# An antibody Fv against a bacterial HicA family toxin

A helical arginine, flanked by lysines and a short stretch of hydrophobic side chains, marks the site considered here on a HicA family toxin from a bacterial type II toxin-antitoxin system. All structures and binding outcomes below are computed, and none has been tested by experiment.

Target sequence: MGSYEKIWQKIIDGNSDANIDFEDICKLLQKIGFEMRVKGSHHIFRMDGVEERINVQKDGAKAKPYQVRQIRKVLILNKLKEKL

Starting Fv: VH: QVQLLESGGKLVKPGGSLRLSCAASGFTFSKYEMIWIRQAPGKGLEWISYIYKSAGETIYADSLMGRFTISRDNAKNSLYLQMNSLRTEDTAVYYCARLSEIEVLGYSLPLVPDHWGQGTLVTVSS VL: DIVMTQSPLSLPVTPGEPASISCRSSQSLLINGEYGFLEWYLQKPGQSPQLLIYLGSKRFSGVPDRFSGSGSGTDFTLKISRVEAEDAGVYYCMQSLQPPGTFGGGTKVEIK

The predicted pose of the binder on its target:
């Protein structure tokens, strides 16, 4: 299983939302096709055809858990596995 | 046949501590995320905290300021809430609830509290 | 946190008449323009809350079809086509988009 596939599975499984590396999320979202803009600690992701704007904020080396839960819903409900 | 039964609510003085329990039956407890929700007398509903299926991941409402700890024992089908440094504003009925798994596009998402216990009353008064 | 605002605070209803309850969120609850992460609960007097509607419009198991949910983005409505005496209680909306979930302040439905 490739590194992006492992990150995807960890997000989708929903068992480790407090323990997902911030950099891994940023890399995964860009691999899928999101464009990233940085404002302070906030990394904001947008993609044509996806209405939702994703905001990822660091909590140490990890992403904030509630944002991981939001990202999971956006990934699933916009069927973004196809773009990985 | 899903049953959730809270216990441990009682009168405590401000600054005191109290541990609530929730006994689960009628479903595979370890496969569900669990939550605590409270309702002050005559007031609305407030999410307090939830815990992921594996007991390792937890989320708390900011208003708790680190005073409460949610935990679970999947072998005992039990959910717990340890409450410390209690204040009069913590007076409420405390409910445990189960998050429903909903299948969407071939994935199971924990979405909504679908079964609630009867609640246990915590009164914080001098 | 996502703020949920309900109106009205109180709704007296004659049995057999329709009722309508509004809920507004401080931000959109939609994903993919289709999935609205809004739930409706009824808390009857002396009871714990019970789920009526999830994902904006889907009835939970055992909920009568006189209950319907609709709405989009930030504005959601619960309708009861013909109110019965057993429908009395406090209705709450809840957003399930972001943990912790947040509830509206409630709408008390009273049977006149």
């Amino acid at each position: 299983m490739g590194s992006y596939e492992k990150i995807w599975q960890k997000i989708i499984d929903g068992n480790s939302d407090a323990n997902i590396d911030f950099e891994d999320i940023c890399k995964l979202l860009q691999k899928i096709g999101f464009e990233m803009r940085v404002k302070g600690s906030h990394h904001i992701f947008r993609m044509d055809g996806v209405e939702e704007r994703i905001n990822v904020q660091k909590d140490g080396a990890k992403a904030k858990p509630y944002q991981v839960r939001q990202i999971r819903k956006v990934l699933i409900l916009n069927k973004l596995k196809e773009k990985l | 046949q899903v049953q959730l039964l809270e216990s441990g609510g009682k009168l405590v003085k401000p600054g005191g501590s109290l541990r609530l329990s929730c006994a689960a039956s009628g479903f595979t407890f370890s496969k569900y995320e669990m939550i605590w929700i409270r309702q002050a007398p005559g007031k609305g509903l407030e999410w307090i905290s939830y815990i992921y299926k594996s007991a390792g991941e937890t989320i708390y409402a900011d208003s708790l300021m680190g005073r409460f700890t949610i935990s679970r024992d999947n072998a005992k089908n039990s959910l717990y809430l340890q409450m410390n440094s209690l204040r009069t504003e913590d007076t409420a009925v405390y409910y445990c609830a189960r998050l429903s798994e909903i299948e969407v596009l071939g994935y199971s998402l924990p979405l909504v509290p679908d079964h609630w216990g009867q609640g246990t009353l915590v009164t914080v008064s001098s | 946190d996502i703020v949920m605002t309900q109106s009205p605070l109180s709704l007296p209803v004659t049995p057999g008449e329709p009722a309508s309850i509004s809920c507004r969120s401080s931000q959109s609850l939609l994903i993919n323009g289709e999935y609205g992460f809004l739930e409706w609960y009824l808390q009857k007097p002396g009871q714990s809350p019970q789920l009526l509607i999830y994902l904006g419009s889907k009835r939970f198991s055992g909920v009568p079809d006189r209950f319907s949910g609709s709405g989009s983005g930030t504005d959601f409505t619960l309708k009861i086509s013909r109110v019965e005496a057993e429908d009395a209680g406090v209705y709450y909306c809840m957003q399930s988009l972001q943990p912790p979930g947040t509830f509206g302040g409630g709408t008390k439905v009273e049977i006149k």

Numbering is sequential along each chain. Binder residues are labelled VH or VL, and all others belong to the target. The arginine is Arg69, which initially meets VH Glu33, VH Tyr50 and VH Tyr52. Nearby, CDR-H3 and CDR-L1 cover Ile76 and Leu77. Each round edits the best design so far and is judged against it.

## The surface around Ile76 and Leu77

In round 1, VH L109Y/VL P99G sharply lowers predicted binding. Beforehand, VH Leu109 rests against Ile76 and VL Pro99 against Tyr66, but the variant cannot be placed reliably on the target. Tyrosine may crowd the helix, or glycine may loosen CDR-L3; the pair does not separate these possibilities.

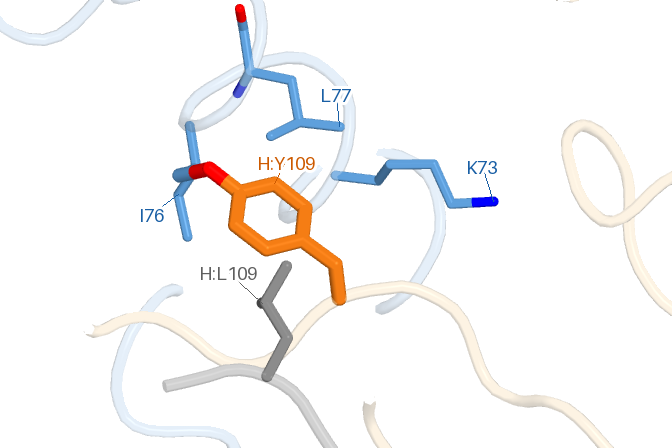
VH L109Y beside target Lys73, Ile76 and Leu77, with the old side chain in gray, the new one in orange and target residues in blue. In every panel, a dashed line is a polar contact in that particular model; some don't hold up in repeat predictions, and the text doesn't count them.

In round 2, the sequence containing VL Y35S is predicted to bind more loosely. VL Tyr35 in CDR-L1 lies against Leu77, and with serine the binding geometry becomes uncertain. A small polar side chain probably cannot replace the ring as cover for this leucine.

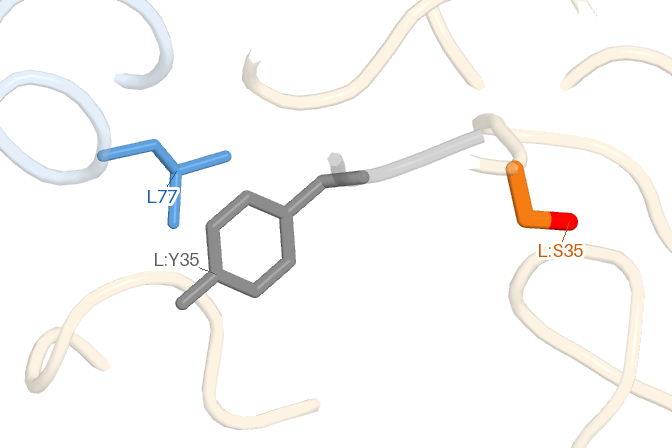
VL Y35S near target Leu77, with the variant overlaid on the earlier pose.

Round 3, VH L105F/VL L97Q, amounts to a downgrade in predicted binding. VH Leu105 originally touches Lys79, while the VL Leu97 backbone hydrogen-bonds to Lys73. No dependable pose emerges. Glutamine could in principle keep a backbone bond, which casts some suspicion on the bulkier phenylalanine, but neither edit is isolated.

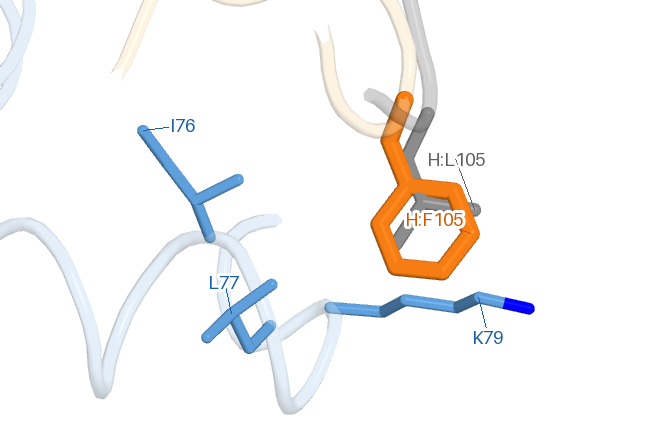
VH L105F beside target Ile76, Leu77 and Lys79.

In round 4, VL G33F lowers predicted binding. VL Gly33 only grazes Glu51, and the variant has no well-defined placement. Phenylalanine may be a poor neighbor for the acidic target loop, or CDR-L1 may need a backbone conformation that glycine adopts more easily.

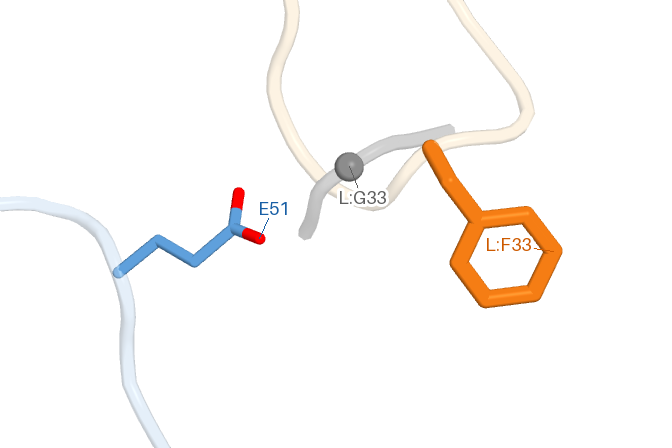
VL G33F near target Glu51, with the variant overlaid on the earlier pose.

The round 5 sequence, containing VH L111I/VL Y35L, is predicted to bind far more loosely. VH Leu111 has no stable target contact at this stage, whereas VL Tyr35 covers Leu77. The modelled complex is unreliable. Alongside round 2, this suggests that the ring matters beyond simple hydrophobicity, although the branched isoleucine could also disturb CDR-H3.

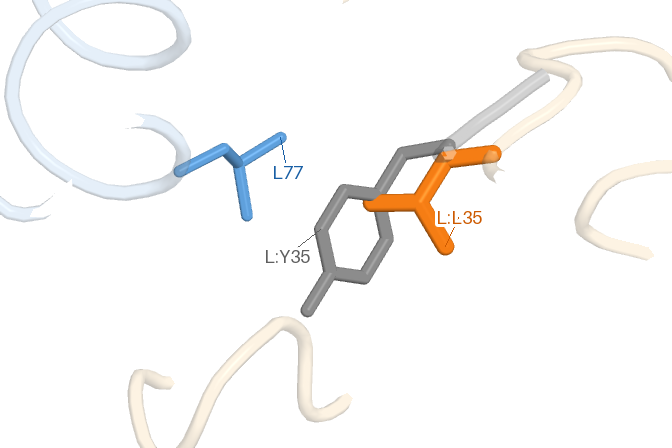
VL Y35L near target Leu77, with the variant overlaid on the earlier pose.

Round 6, VH L105G/VL I31L, is a large downgrade in predicted binding. Glycine removes the side chain that meets Lys79, and leucine moves the branch point of VL Ile31, which fits against Glu52, Lys73 and Leu77. Either could explain why no credible pose remains. The starting Fv is still the best design so far.

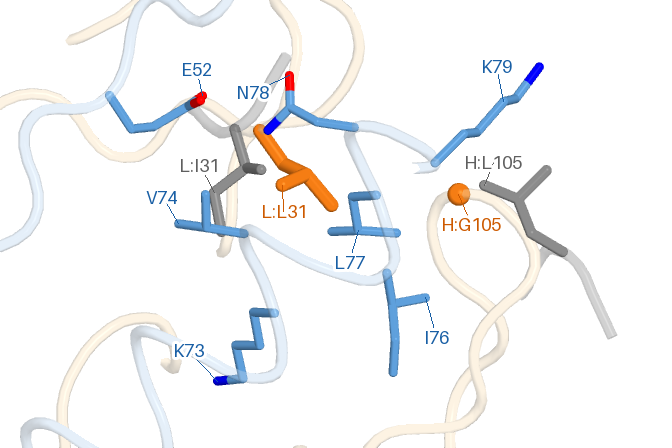
VL I31L and VH L105G near target Glu52, Lys73, Leu77 and Lys79, with the variant overlaid on the earlier pose.

## The VH loops and Arg69

In round 7, VH P110G greatly raises predicted binding and is carried forward. Neither proline nor glycine at this CDR-H3 position makes steady contact with the target, so the effect appears indirect. The VH Ser108 backbone gains a hydrogen bond to Arg72, VH Leu109 reaches the same arginine, and VH Tyr52 meets Pro65, while VH Tyr50 loses its hold on Arg69. Removing proline's backbone constraint plausibly lets the loop settle along the helix.

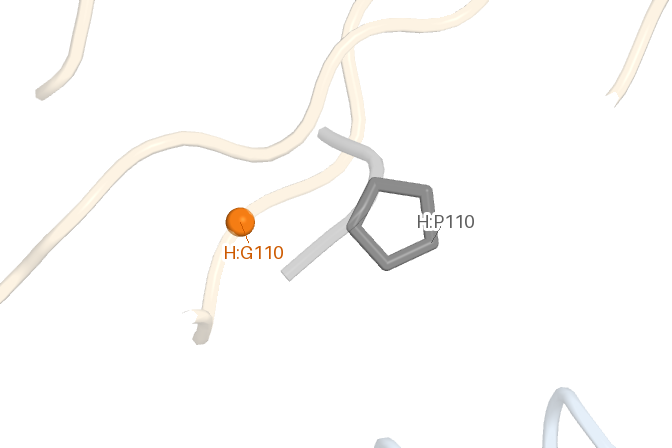
VH P110G, with the old binder overlaid on the new pose and no target residue close enough to be drawn.

In round 8, the sequence containing VH E57D/E101D is predicted to bind more tightly, and both edits are kept. In CDR-H2, VH Asp57 preserves the glutamate's salt bridge to Lys64 and its contact with Pro65. In CDR-H3, VH Asp101 forms a salt bridge with Arg69, which the glutamate only brushed. The backbones of VH Ser108 and VH Gly110 also gain hydrogen bonds to Arg69. Fuller engagement of this positive side chain is a likely explanation, though the edits are not tested apart.

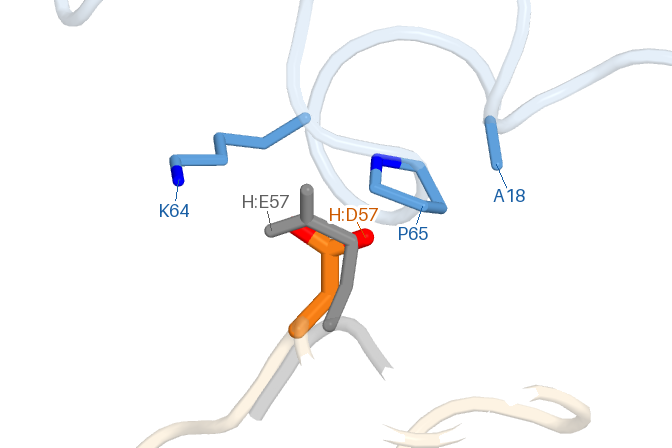
VH E57D beside target Ala18, Lys64 and Pro65.

Round 9, VH D101Q/VL I31P, counts as a downgrade in predicted binding. Neutral glutamine gives up the salt bridge and scarcely reaches Arg69, and the VH Ser108 and VH Gly110 backbone bonds to that arginine disappear. VL Pro31 retains Leu77 but loses Glu52 and Lys73, while neighboring VL Asn32 loses its backbone bond to Glu52. Both regions lose contacts, so either edit may contribute.

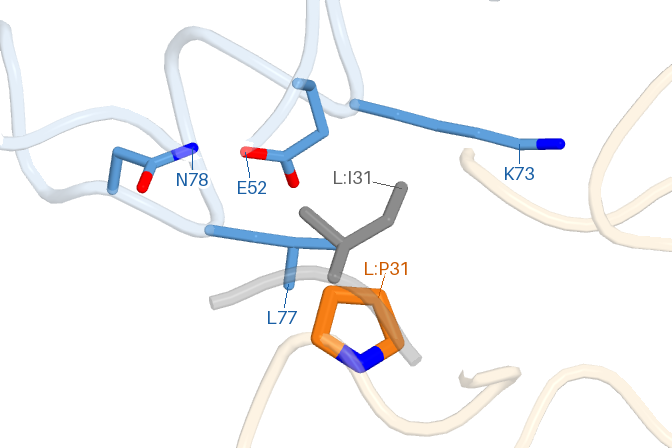
VL I31P beside target Glu52, Lys73, Leu77 and Asn78.

In round 10, VH G110W/VL I31L sharply lowers predicted binding. The VH Gly110 backbone now bonds to Arg69, perhaps leaving little room for tryptophan. Leucine again reshapes the VL side chain that touches Glu52, Lys73 and Leu77. With no trustworthy pose, the cause stays unresolved.

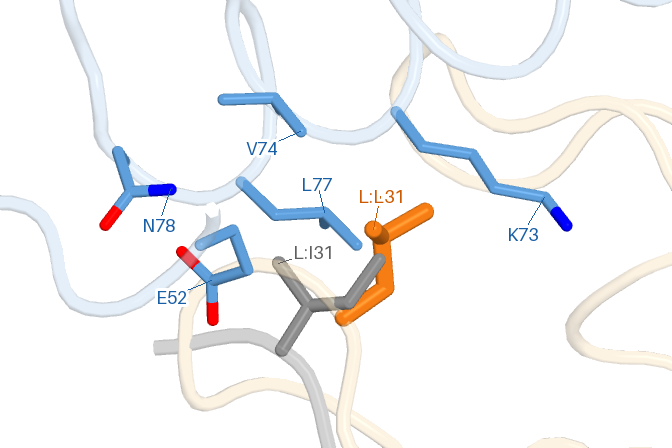
VL I31L near target Glu52, Lys73 and Leu77, with the variant overlaid on the earlier pose.

The round 11 sequence, containing VH Y52H/D101E, is predicted to bind more loosely. VH Tyr52 spans Ala18 and Pro65, whereas the smaller histidine reaches only Pro65. VH Glu101 keeps the Arg69 salt bridge, but the backbone bonds from VH Ser108 and VH Gly110 to Arg69 are lost. Reduced ring coverage may matter, although its effect cannot be separated from that of the longer acid.

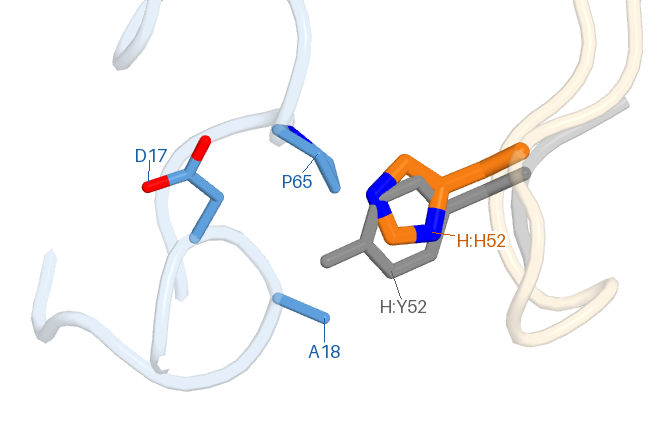
VH Y52H beside target Asp17, Ala18 and Pro65.

Round 12, VH Y107L/L111Y, is a large downgrade in predicted binding. VH Tyr107 lies across Ile12 and Ile76, and VH Leu111 by now leans on Arg69. The variant finds no reliable placement. Leucine may be too short to span the isoleucines, and tyrosine may crowd the arginine.

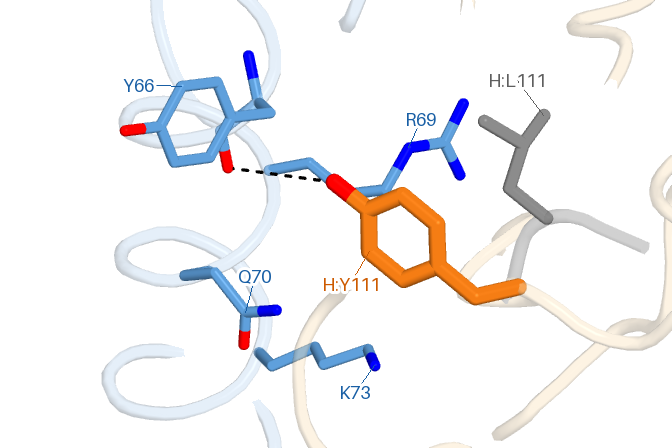
VH L111Y beside target Tyr66, Arg69, Gln70 and Lys73.

## The VL loops along the helix

In round 13, VL N32E sharply lowers predicted binding. VL Asn32 bonds through its backbone to Glu52, hydrogen-bonds to the Leu77 backbone, and touches Leu77 and Asn78. The glutamate variant has no dependable pose. Glutamate lacks the amide's hydrogen-bond donor and brings negative charge near Glu51 and Glu52, either of which could account for the loss.

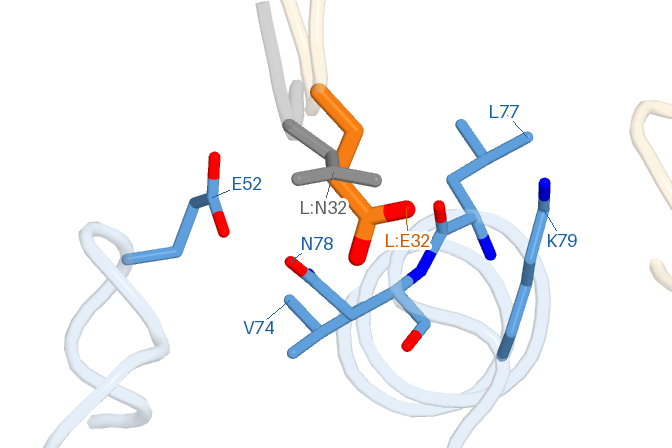
VL N32E near target Glu52, Leu77 and Asn78, with the variant overlaid on the earlier pose.

In round 14, the sequence containing VL L97N is predicted to bind about as tightly as before and is not kept. Like leucine, asparagine bonds to Gln70 and Lys73 through its backbone, which may explain the tolerance. Elsewhere, VH Ser108 gains a hydrogen bond to Arg69, while VH Asp57 loses its Lys64 salt bridge and VL Asn32 loses contact with Asn78 and its bond to Glu52.

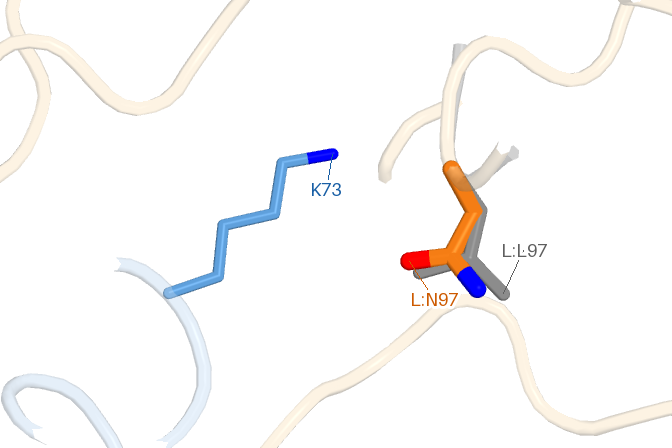
VL L97N beside target Lys73.

Round 15, VH Y107W/VL I31L, amounts to a large downgrade in predicted binding. Tryptophan enlarges the ring that covers Ile12 and Ile76, and leucine alters the fit at Glu52, Lys73 and Leu77. The pose is again uncertain. Every variant with VL I31L has fared badly, which makes it suspect, but each also changes CDR-H3.

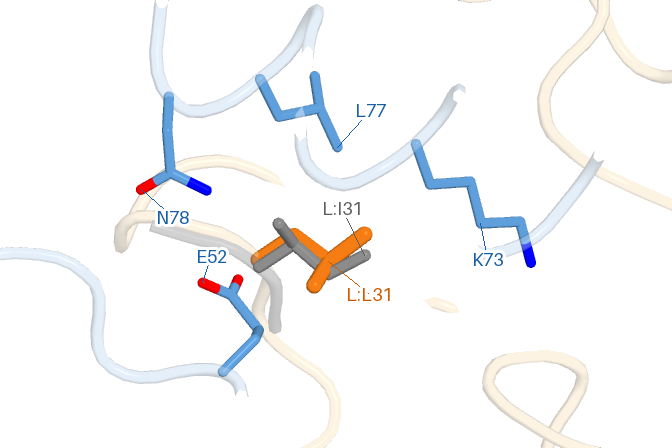
VL I31L beside target Glu52, Lys73, Leu77 and Asn78.

In round 16, VH G56S/VL L97N keeps predicted binding roughly steady, so the round 8 design stands. VH Ser56 skims Pro65, where glycine had no stable contact, and VL Asn97 again preserves the backbone bonds. VH Asp57 gains packing against Lys64 and VH Ser108 a bond to Arg69, but VH Leu109 leaves Leu77, and VL Ile31 leaves Glu52 and Lys73. Comparison with round 14 suggests that serine adds little.

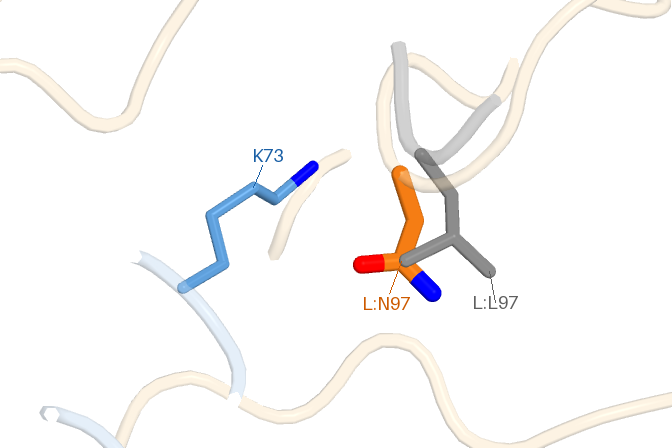
VL L97N next to target Lys73.

## CDR-H3 beside Lys73

The round 17 sequence, containing VH D101E/L109V, is predicted to bind more tightly and is carried forward. VH Glu101 maintains the Arg69 salt bridge. VH Leu109 touches Arg72, Lys73, Ile76 and Leu77, whereas valine touches only Lys73. VH Val104 regains Leu77 and VH Ser108 gains a hydrogen bond to Arg69, although the backbone bonds from VH Ser108 and VH Gly110 to Arg69, and from VL Ser96 to Lys73, are lost. These contacts do not clearly explain the gain; the smaller valine may let the loop seat better.

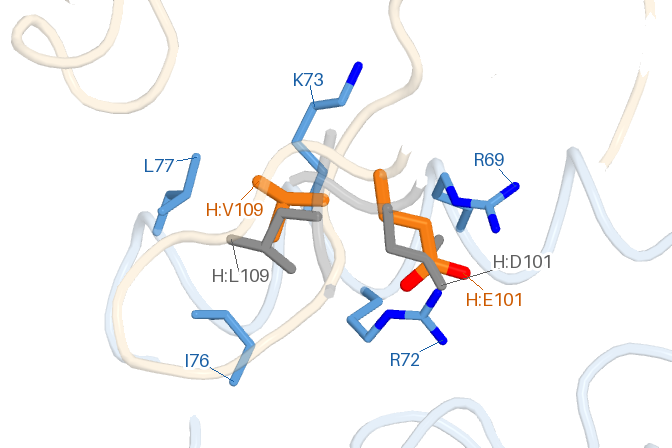
VH L109V and VH D101E beside target Arg69, Arg72, Lys73, Ile76 and Leu77.

Round 18, VH V109L/VL Q98E, is a downgrade in predicted binding. Leucine recovers its broad footprint and the VL Ser96 bond to Lys73 returns, but VH Val104 loses Leu77. VL residue 98 only grazes Gln70 as either glutamine or glutamate. The result fits a preference for valine, even though leucine touches more of the target, but the added charge could also contribute.

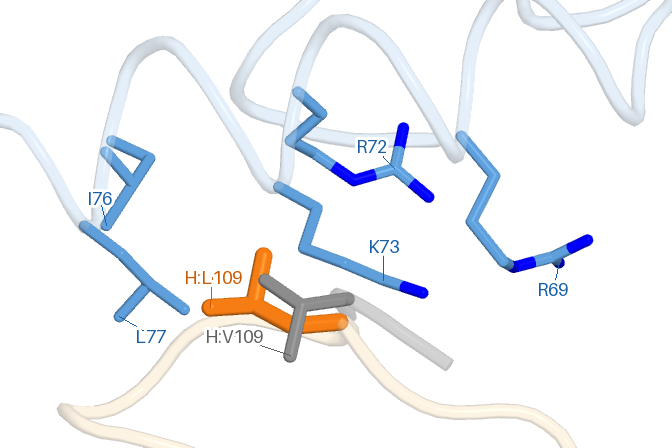
VH V109L beside target Arg69, Arg72, Lys73, Ile76 and Leu77.

## The interface as a whole

The best design overall is that of round 17, which has a confidently modelled interface and is predicted to bind far better than the start. It carries VH E57D/L109V/P110G, with VH 101 back at its original glutamate and VL unchanged.

Final Fv: VH: QVQLLESGGKLVKPGGSLRLSCAASGFTFSKYEMIWIRQAPGKGLEWISYIYKSAGDTIYADSLMGRFTISRDNAKNSLYLQMNSLRTEDTAVYYCARLSEIEVLGYSVGLVPDHWGQGTLVTVSS VL: DIVMTQSPLSLPVTPGEPASISCRSSQSLLINGEYGFLEWYLQKPGQSPQLLIYLGSKRFSGVPDRFSGSGSGTDFTLKISRVEAEDAGVYYCMQSLQPPGTFGGGTKVEIK

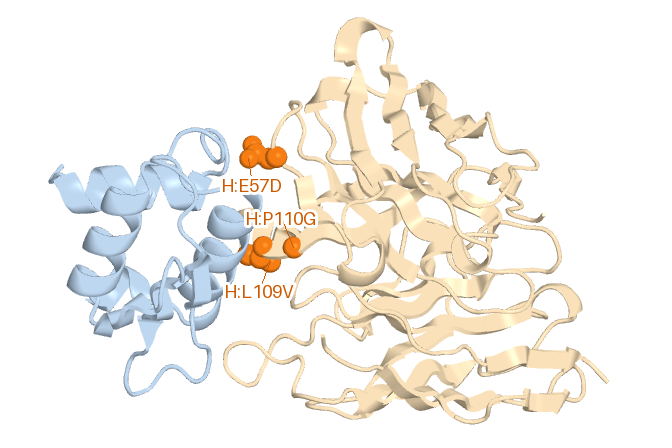
The final complex, with the target in pale blue, the binder in pale orange and side chains that differ from the start as orange spheres.

The predictions favor acidic partners for the target's basic residues: VH Glu33 and either aspartate or glutamate at VH 101 for Arg69, and an acid at VH 57 for Lys64. They also favor a compact CDR-H3 along the helix. Glycine at VH 110 is the clearest individual gain, with less direct support for valine at VH 109.

On the nonpolar surfaces, the favored designs keep VH Tyr107 over Ile12 and Ile76, VH Tyr52 over Ala18 and Pro65, and VH Val104, VL Ile31, VL Tyr35 and VL Phe37 around Leu77. VL 32 prefers its neutral amide to an acid, while VL 97 works through its backbone and accepts leucine or asparagine.

The predictions argue against removing the VL Tyr35 ring, adding negative charge at VL 32 or placing a bulky ring at VL 33. On evidence from paired edits only, they also discourage reshaping VL Ile31, neutralizing VH 101 and introducing larger aromatic side chains into CDR-H3.